Designing a minibinder for an XRE-family helix-turn-helix regulator

The starting design is a 67-residue minibinder that rests two helices against a helix-turn-helix XRE-family transcriptional regulator from Termititenax. Every structure and outcome here comes from computation, with nothing measured.

Target: MDKEITNAEIKKLLSKKLATLRKDSGQTLEATADELNLDLSEYFRILKGQRLPQLRTLLRINKKYGLNMDWWFKELEETAVNEKHFRQKAIEAQLLSLLRKLDLGSQEVVLSLARALVKKAAQENY

Starting binder: MTQAEIDRLLHDYMLAQLDALSREIDRAVAEAESRGERVDEDEVARIREAGEDPIFAEYAELKRRYA

Folding the sequences together gives this model.
Amino acid sequence: MDKEITNAEIKKLLSKKLATLRKDSGQTLEATADELNLDLSEYFRILKGQRLPQLRTLLRINKKYGLNMDWWFKELEETAVNEKHFRQKAIEAQLLSLLRKLDLGSQEVVLSLARALVKKAAQENY
Amino acid sequence: MTQAEIDRLLHDYMLAQLDALSREIDRAVAEAESRGERVDEDEVARIREAGEDPIFAEYAELKRRYA
Repeated sequence: MDKEITNAEIKKLLSKKLATLRKDSGQTLEATADELNLDLSEYFRILKGQRLPQLRTLLRINKKYGLNMDWWFKELEETAVNEKHFRQKAIEAQLLSLLRKLDLGSQEVVLSLARALVKKAAQENY
Repeated sequence: MTQAEIDRLLHDYMLAQLDALSREIDRAVAEAESRGERVDEDEVARIREAGEDPIFAEYAELKRRYA
């Protein structure tokens, strides 16, 4: 049974992740918000899980702490992991690694084959 | 008293007011639910933010006055 992701779960996750960025600081909430160029009230509401941050807010935090968007959401992916999903992710990572070793011409050949396979799969599923 | 100590006291006062508001709202919601009443989460969120706004405004005023 697939679990549907809710806004409440996202708010809670982002609140928890944001809190971990502050835990080793003696800073007030205001000082932290100022460093992120956020209003104190906006920072507080995100931290308490009351509001979803804007994408721009997440990108600003990412720049300050050297994070990427995967860091914020990786636990959502982990809750859905099963054997098929795990194997699919491993295949995807291996393909990417191999593509990075190829020249552009070879990459274009691989892309062409992948497109043909997708087209064939779509025809089989109506 | 140092400026740093004043800043800390104002910050702690603001947090105490926010915490008290949150507890009051949570209590009111729990009481309504115990009576079998439906609680509109969006309405609760609006009430919560409306109560928070004056607390943030007072903090900003006190900081301006004592900064």

The binder's first helix lies along target Thr28, Leu29, Leu40 and Phe44. Its second covers target Leu40, Ser41 and Phe44, flanked by polar contacts to Glu30 on one side and Arg45, Gln50 and Arg51 on the other. Each step makes substitutions in the parent, the best design so far, and is compared with it.

Q: Binder His11 lies against target Thr28 and Leu29, Leu15 grazes Leu29, and Ala45 has no lasting contact. What would you expect from H11E+L15M+A45V?

A: Expect stronger binding, and this becomes the parent. Glu11 keeps the histidine's contacts, Met15 settles against target Leu29 and Phe44, and binder Glu49 gains a salt bridge to target Arg45. Better hydrophobic coverage may help, though the three substitutions share the credit.

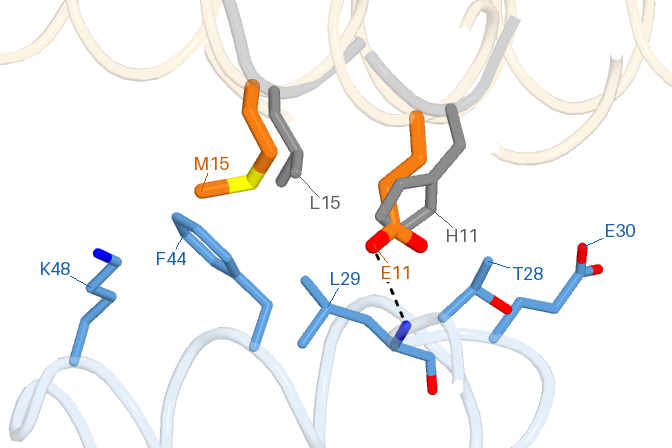
H11E and L15M beside target Thr28, Leu29, Glu30, Phe44 and Lys48, with old side chains gray, new ones orange and target residues blue. In every panel, a dashed line is a polar contact in that particular model; the discussion ignores those that don't recur across predictions.

Q: Binder Arg8 hydrogen-bonds to target Gly26's backbone, Met15 contacts Leu29 and Phe44, and Glu49 pairs with Arg45 and Arg51. What is the expected effect of R8Y+M15L+E49W?

A: It is expected to diminish binding greatly. Tyr8 and Leu15 preserve the old contacts, but Trp49 gives up both salt bridges while hydrogen-bonding to target Gln50. The lost charge is the likeliest cause.

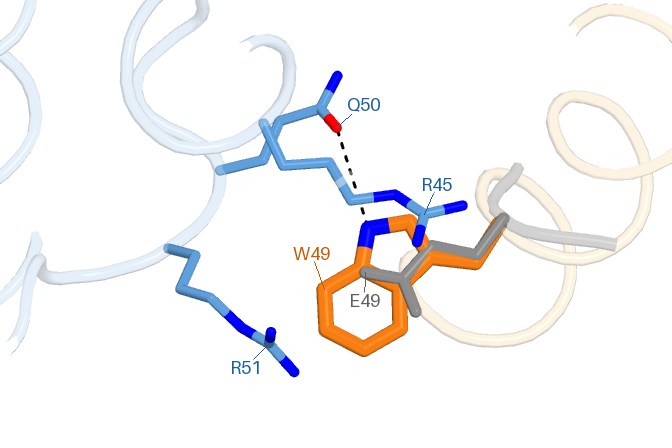
E49W near target Arg45, Gln50 and Arg51.

Q: Binder Glu11 sits on target Thr28 and Leu29, while Glu49 and Glu52 both pair with target Arg45. How is binding affected by E11D+E49N+E52Q?

A: Very negatively, in the prediction, and no reliable pose emerges. Two negative charges disappear and position 11 shortens, and either could be responsible.

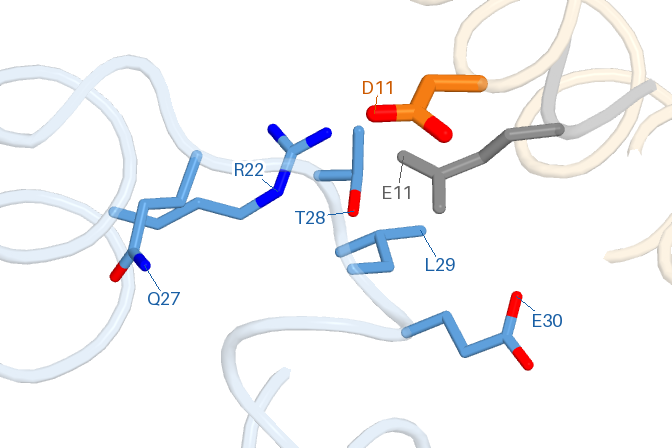
E11D near target Thr28, Leu29 and Glu30.

Q: Binder Met15 touches target Leu29 and Phe44, while Ser22 makes no steady contact. With M15E+S22G, would binding get stronger?

A: No, it is predicted to weaken. Glu15 retains target Leu29 but loses Phe44. A carboxylate probably suits this hydrophobic patch poorly, and glycine may loosen the helix.

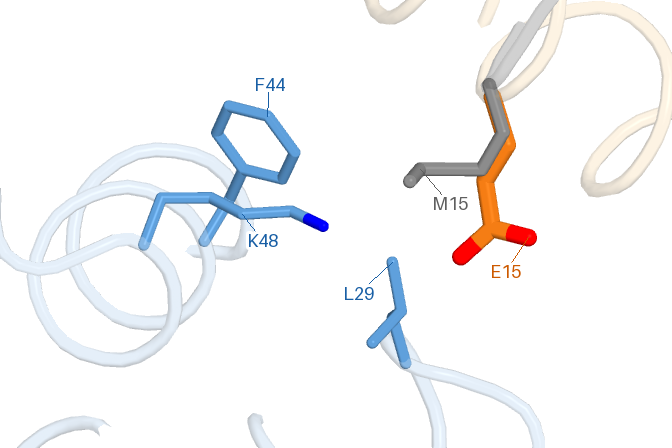
M15E near target Leu29, Phe44 and Lys48.

Q: Binder Arg48 leans on target Gln50. How would binding shift with R48K?

A: It is predicted to strengthen, making this the parent. The lysine only brushes target Gln50, while binder Glu52 gains contact with target Phe44. The slimmer side chain may let the second helix seat better.

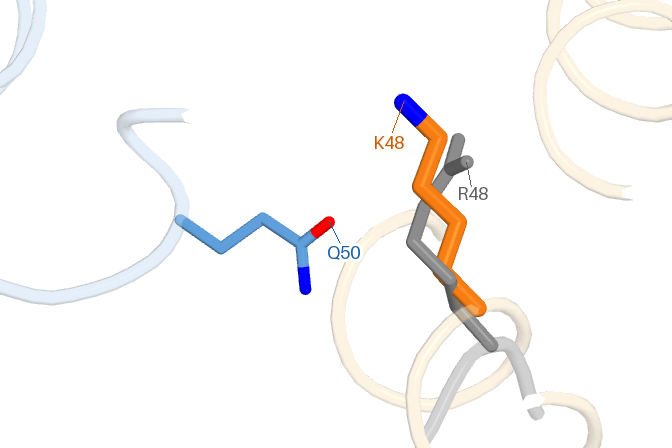
R48K beside target Gln50.

Q: Binder Val45 just grazes target Gln50. What would you expect from V45A?

A: Expect weaker binding. Alanine also grazes target Gln50 and binder Lys48 now rests against it, but binder Glu49 loses its salt bridge to target Arg45. That bridge appeared when valine arrived, suggesting that valine helps position its neighbor.

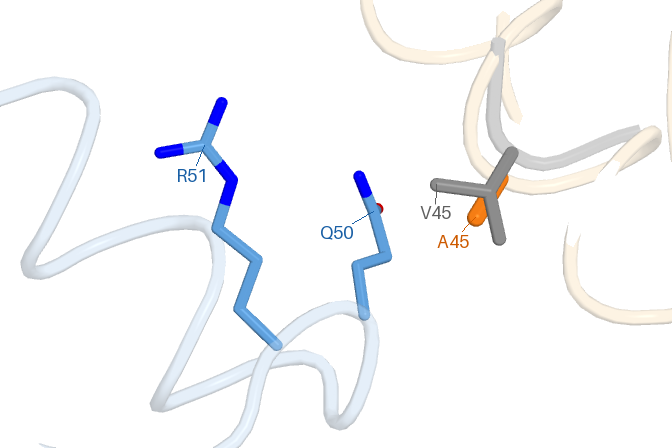
V45A near target Gln50 and Arg51.

Q: Binder Glu11 lies on target Thr28 and Leu29 and hydrogen-bonds to the backbone of Leu29 and Glu30. What should E11R do?

A: It is expected to diminish binding sharply, and the model cannot place the binder with confidence. Backbone NH groups probably want an acceptor here, which arginine's side chain cannot supply.

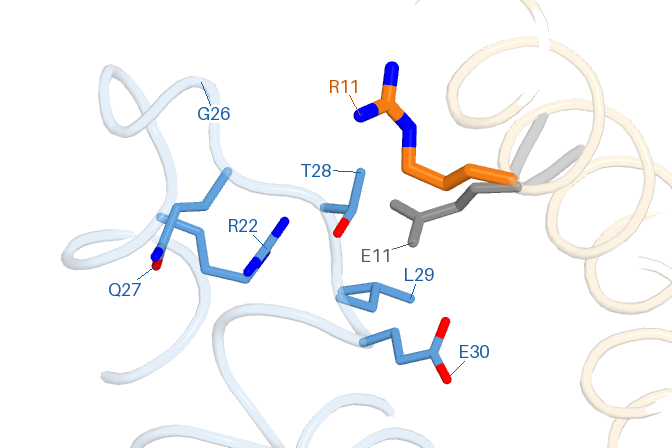
E11R laid onto the parent's pose, near target Thr28, Leu29 and Glu30.

Q: Binder Glu49 lies along target Arg45, makes a backbone hydrogen bond with it, and pairs with both Arg45 and Arg51. How is binding affected by E49D?

A: Very negatively, as modelled. Asp49 keeps both salt bridges but loses the packing and backbone bond, and binder Glu52 leaves target Phe44. Charge alone seems insufficient without glutamate's length.

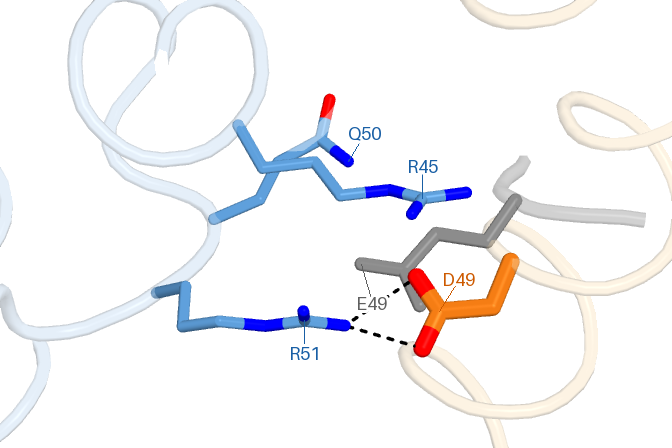
E49D near target Arg45, Gln50 and Arg51.

Q: Binder Glu11 bonds to the backbone of target Leu29 and Glu30. If the binder carried E11H, would binding get stronger?

A: No, it is predicted to weaken greatly, with no dependable pose. Histidine bonded to target Leu29 in the starting design, so its fit apparently depends on the surrounding sequence. It may be unable to replace the carboxylate's hold on both residues.

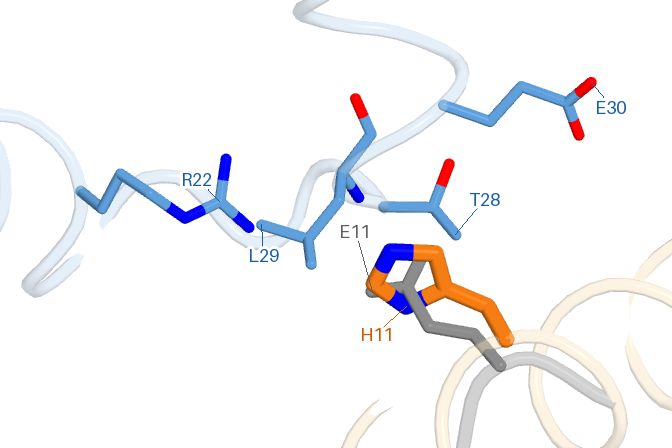
E11H laid onto the parent's pose, near target Thr28, Leu29 and Glu30.

Q: Binder Leu18 and Glu52 contact target Phe44, Glu52 also engages Arg45 and Gln50, and Tyr59 touches Glu30 and Leu40. How would binding shift with L18Y+E52P+Y59N?

A: It is predicted to weaken greatly, and the placement becomes uncertain. Proline removes a charge and may distort the helix, but the other substitutions could also contribute.

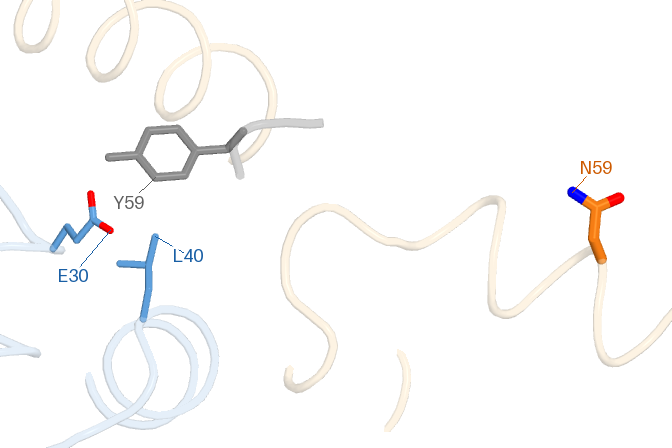
Y59N laid onto the parent's pose, near target Glu30 and Leu40.

Q: Binder Glu11 holds the backbone of target Leu29 and Glu30, and Val45 brushes Gln50. What would you expect from E11N+V45Q?

A: Expect much weaker binding. Gln45 rests on target Gln50, but Asn11 loses the Glu30 bond and the packing against Leu29. Binder Met15 also leaves target Leu29 and Phe44, hinting that the shorter, neutral residue anchors the first helix poorly.

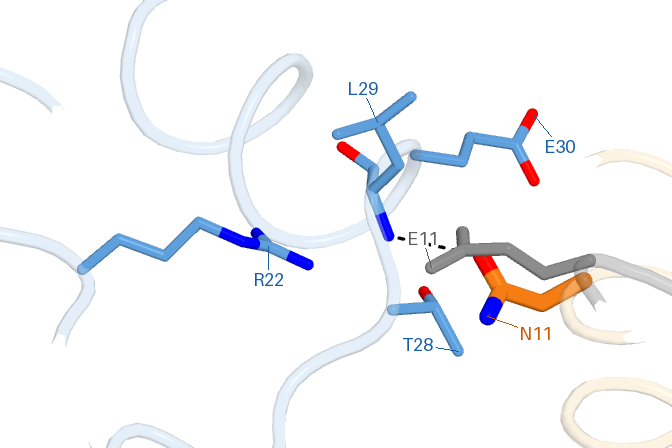
E11N near target Thr28, Leu29 and Glu30.

Q: Binder Glu49 pairs with target Arg45 and Arg51, and Phe56 covers Leu40, Ser41 and Phe44. What is the expected effect of E49D+F56Q?

A: It is expected to diminish binding severely, leaving no trustworthy pose. E49D was already costly alone, so the harm from replacing the central aromatic ring is plausible but unproven.

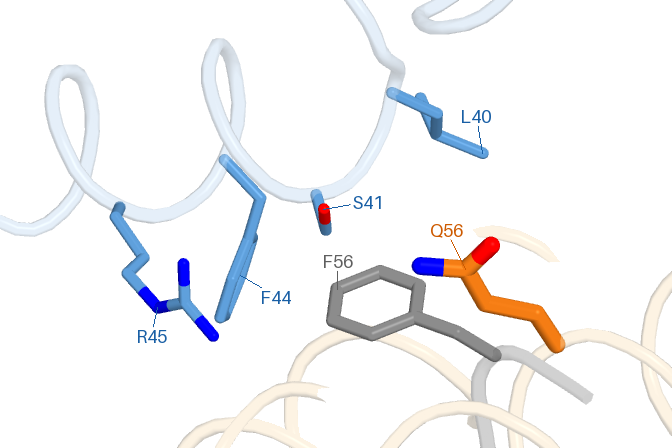
F56Q near target Leu40, Ser41, Phe44 and Arg45.

Q: Binder Glu11 bonds to target Leu29 and Glu30, Lys48 skims Gln50, and Asp53 pairs with Arg45. How is binding affected by E11A+K48Q+D53E?

A: Very negatively, by prediction, with no settled arrangement. Alanine cannot make glutamate's side-chain hydrogen bonds, which may suffice to explain it, though no substitution is isolated.

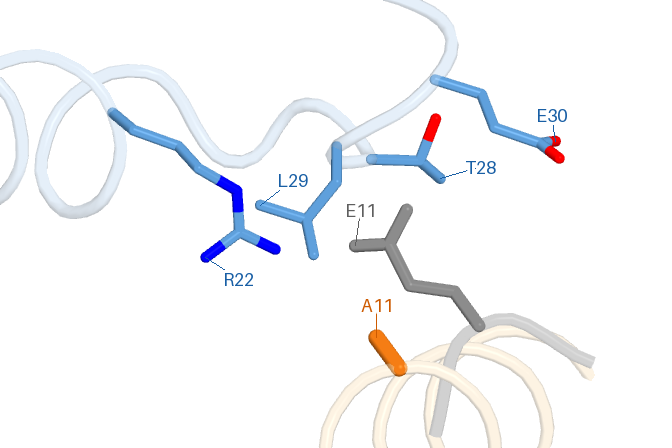
E11A near target Thr28, Leu29 and Glu30.

Q: Binder Asp19 makes slight contact with target Lys48. Would D19Y make binding stronger?

A: No, it is predicted to weaken. Tyr19 finds no lasting partner, and a loose attraction to the target's lysine may be lost.

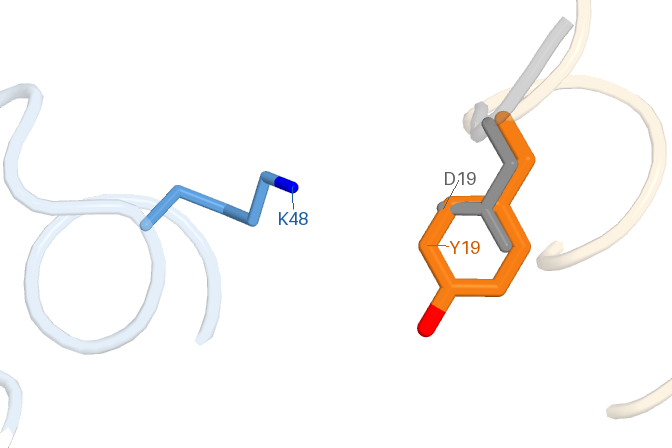
D19Y near target Lys48.

Q: Binder Lys48 lightly touches target Gln50. How would binding shift with K48Y?

A: It is predicted to weaken greatly, and no convincing pose forms. So slight a contact does not explain this, though the ring may be too bulky.

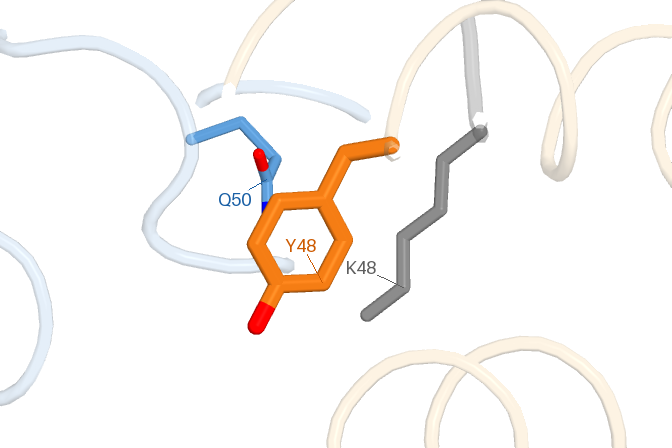
K48Y beside target Gln50.

Q: Binder Ser22 has no steady partner, while Tyr59 hydrogen-bonds to target Glu30 and lies against it and Leu40. What would you expect from S22E+Y59H?

A: Expect stronger binding, and both substitutions are kept. Glu22 forms a salt bridge with target Lys48. His59 keeps the hydrogen bond but sheds the packing, and binder Lys63 now rests against target Glu30. The new charge pair may drive the gain, but neither substitution is tried alone.

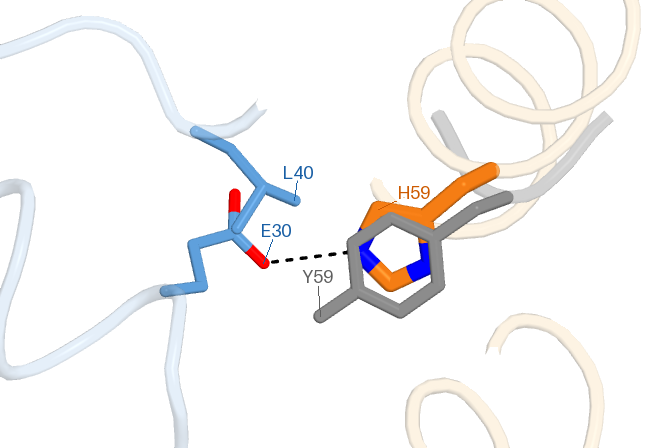
Y59H near target Glu30 and Leu40.

That design is the best overall, carrying H11E+L15M+S22E+A45V+R48K+Y59H. Its interface is modelled with confidence, and its predicted binding is far better than the starting design's.

Final binder: MTQAEIDRLLEDYMMAQLDALEREIDRAVAEAESRGERVDEDEVVRIKEAGEDPIFAEHAELKRRYA

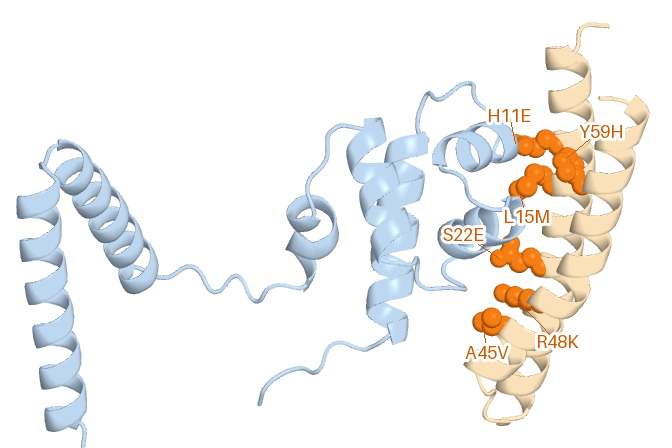
The final complex, with the target pale blue, the binder pale orange and side chains that differ from the start as orange spheres.

The predictions favor a hydrophobic center, with binder Met14, Met15, Leu18 and Phe56 covering target Leu40 and Phe44. Around it they favor acids: binder Glu11 at the backbone of target Leu29 and Glu30, Glu22 facing target Lys48, and Glu49, Glu52 and Asp53 around target Arg45, with Glu49 also reaching Arg51. Target Glu30 suits a hydrogen-bonding residue at binder position 59 and lysine at 63.

Near target Gln50, the predictions prefer binder Val45 to alanine and Lys48 to arginine or tyrosine. They argue most strongly against replacing binder Glu11 or Glu49, where even shortening Glu49 to aspartate is costly. They also discourage tyrosine at binder position 19 and, less certainly, polar residues in the hydrophobic center.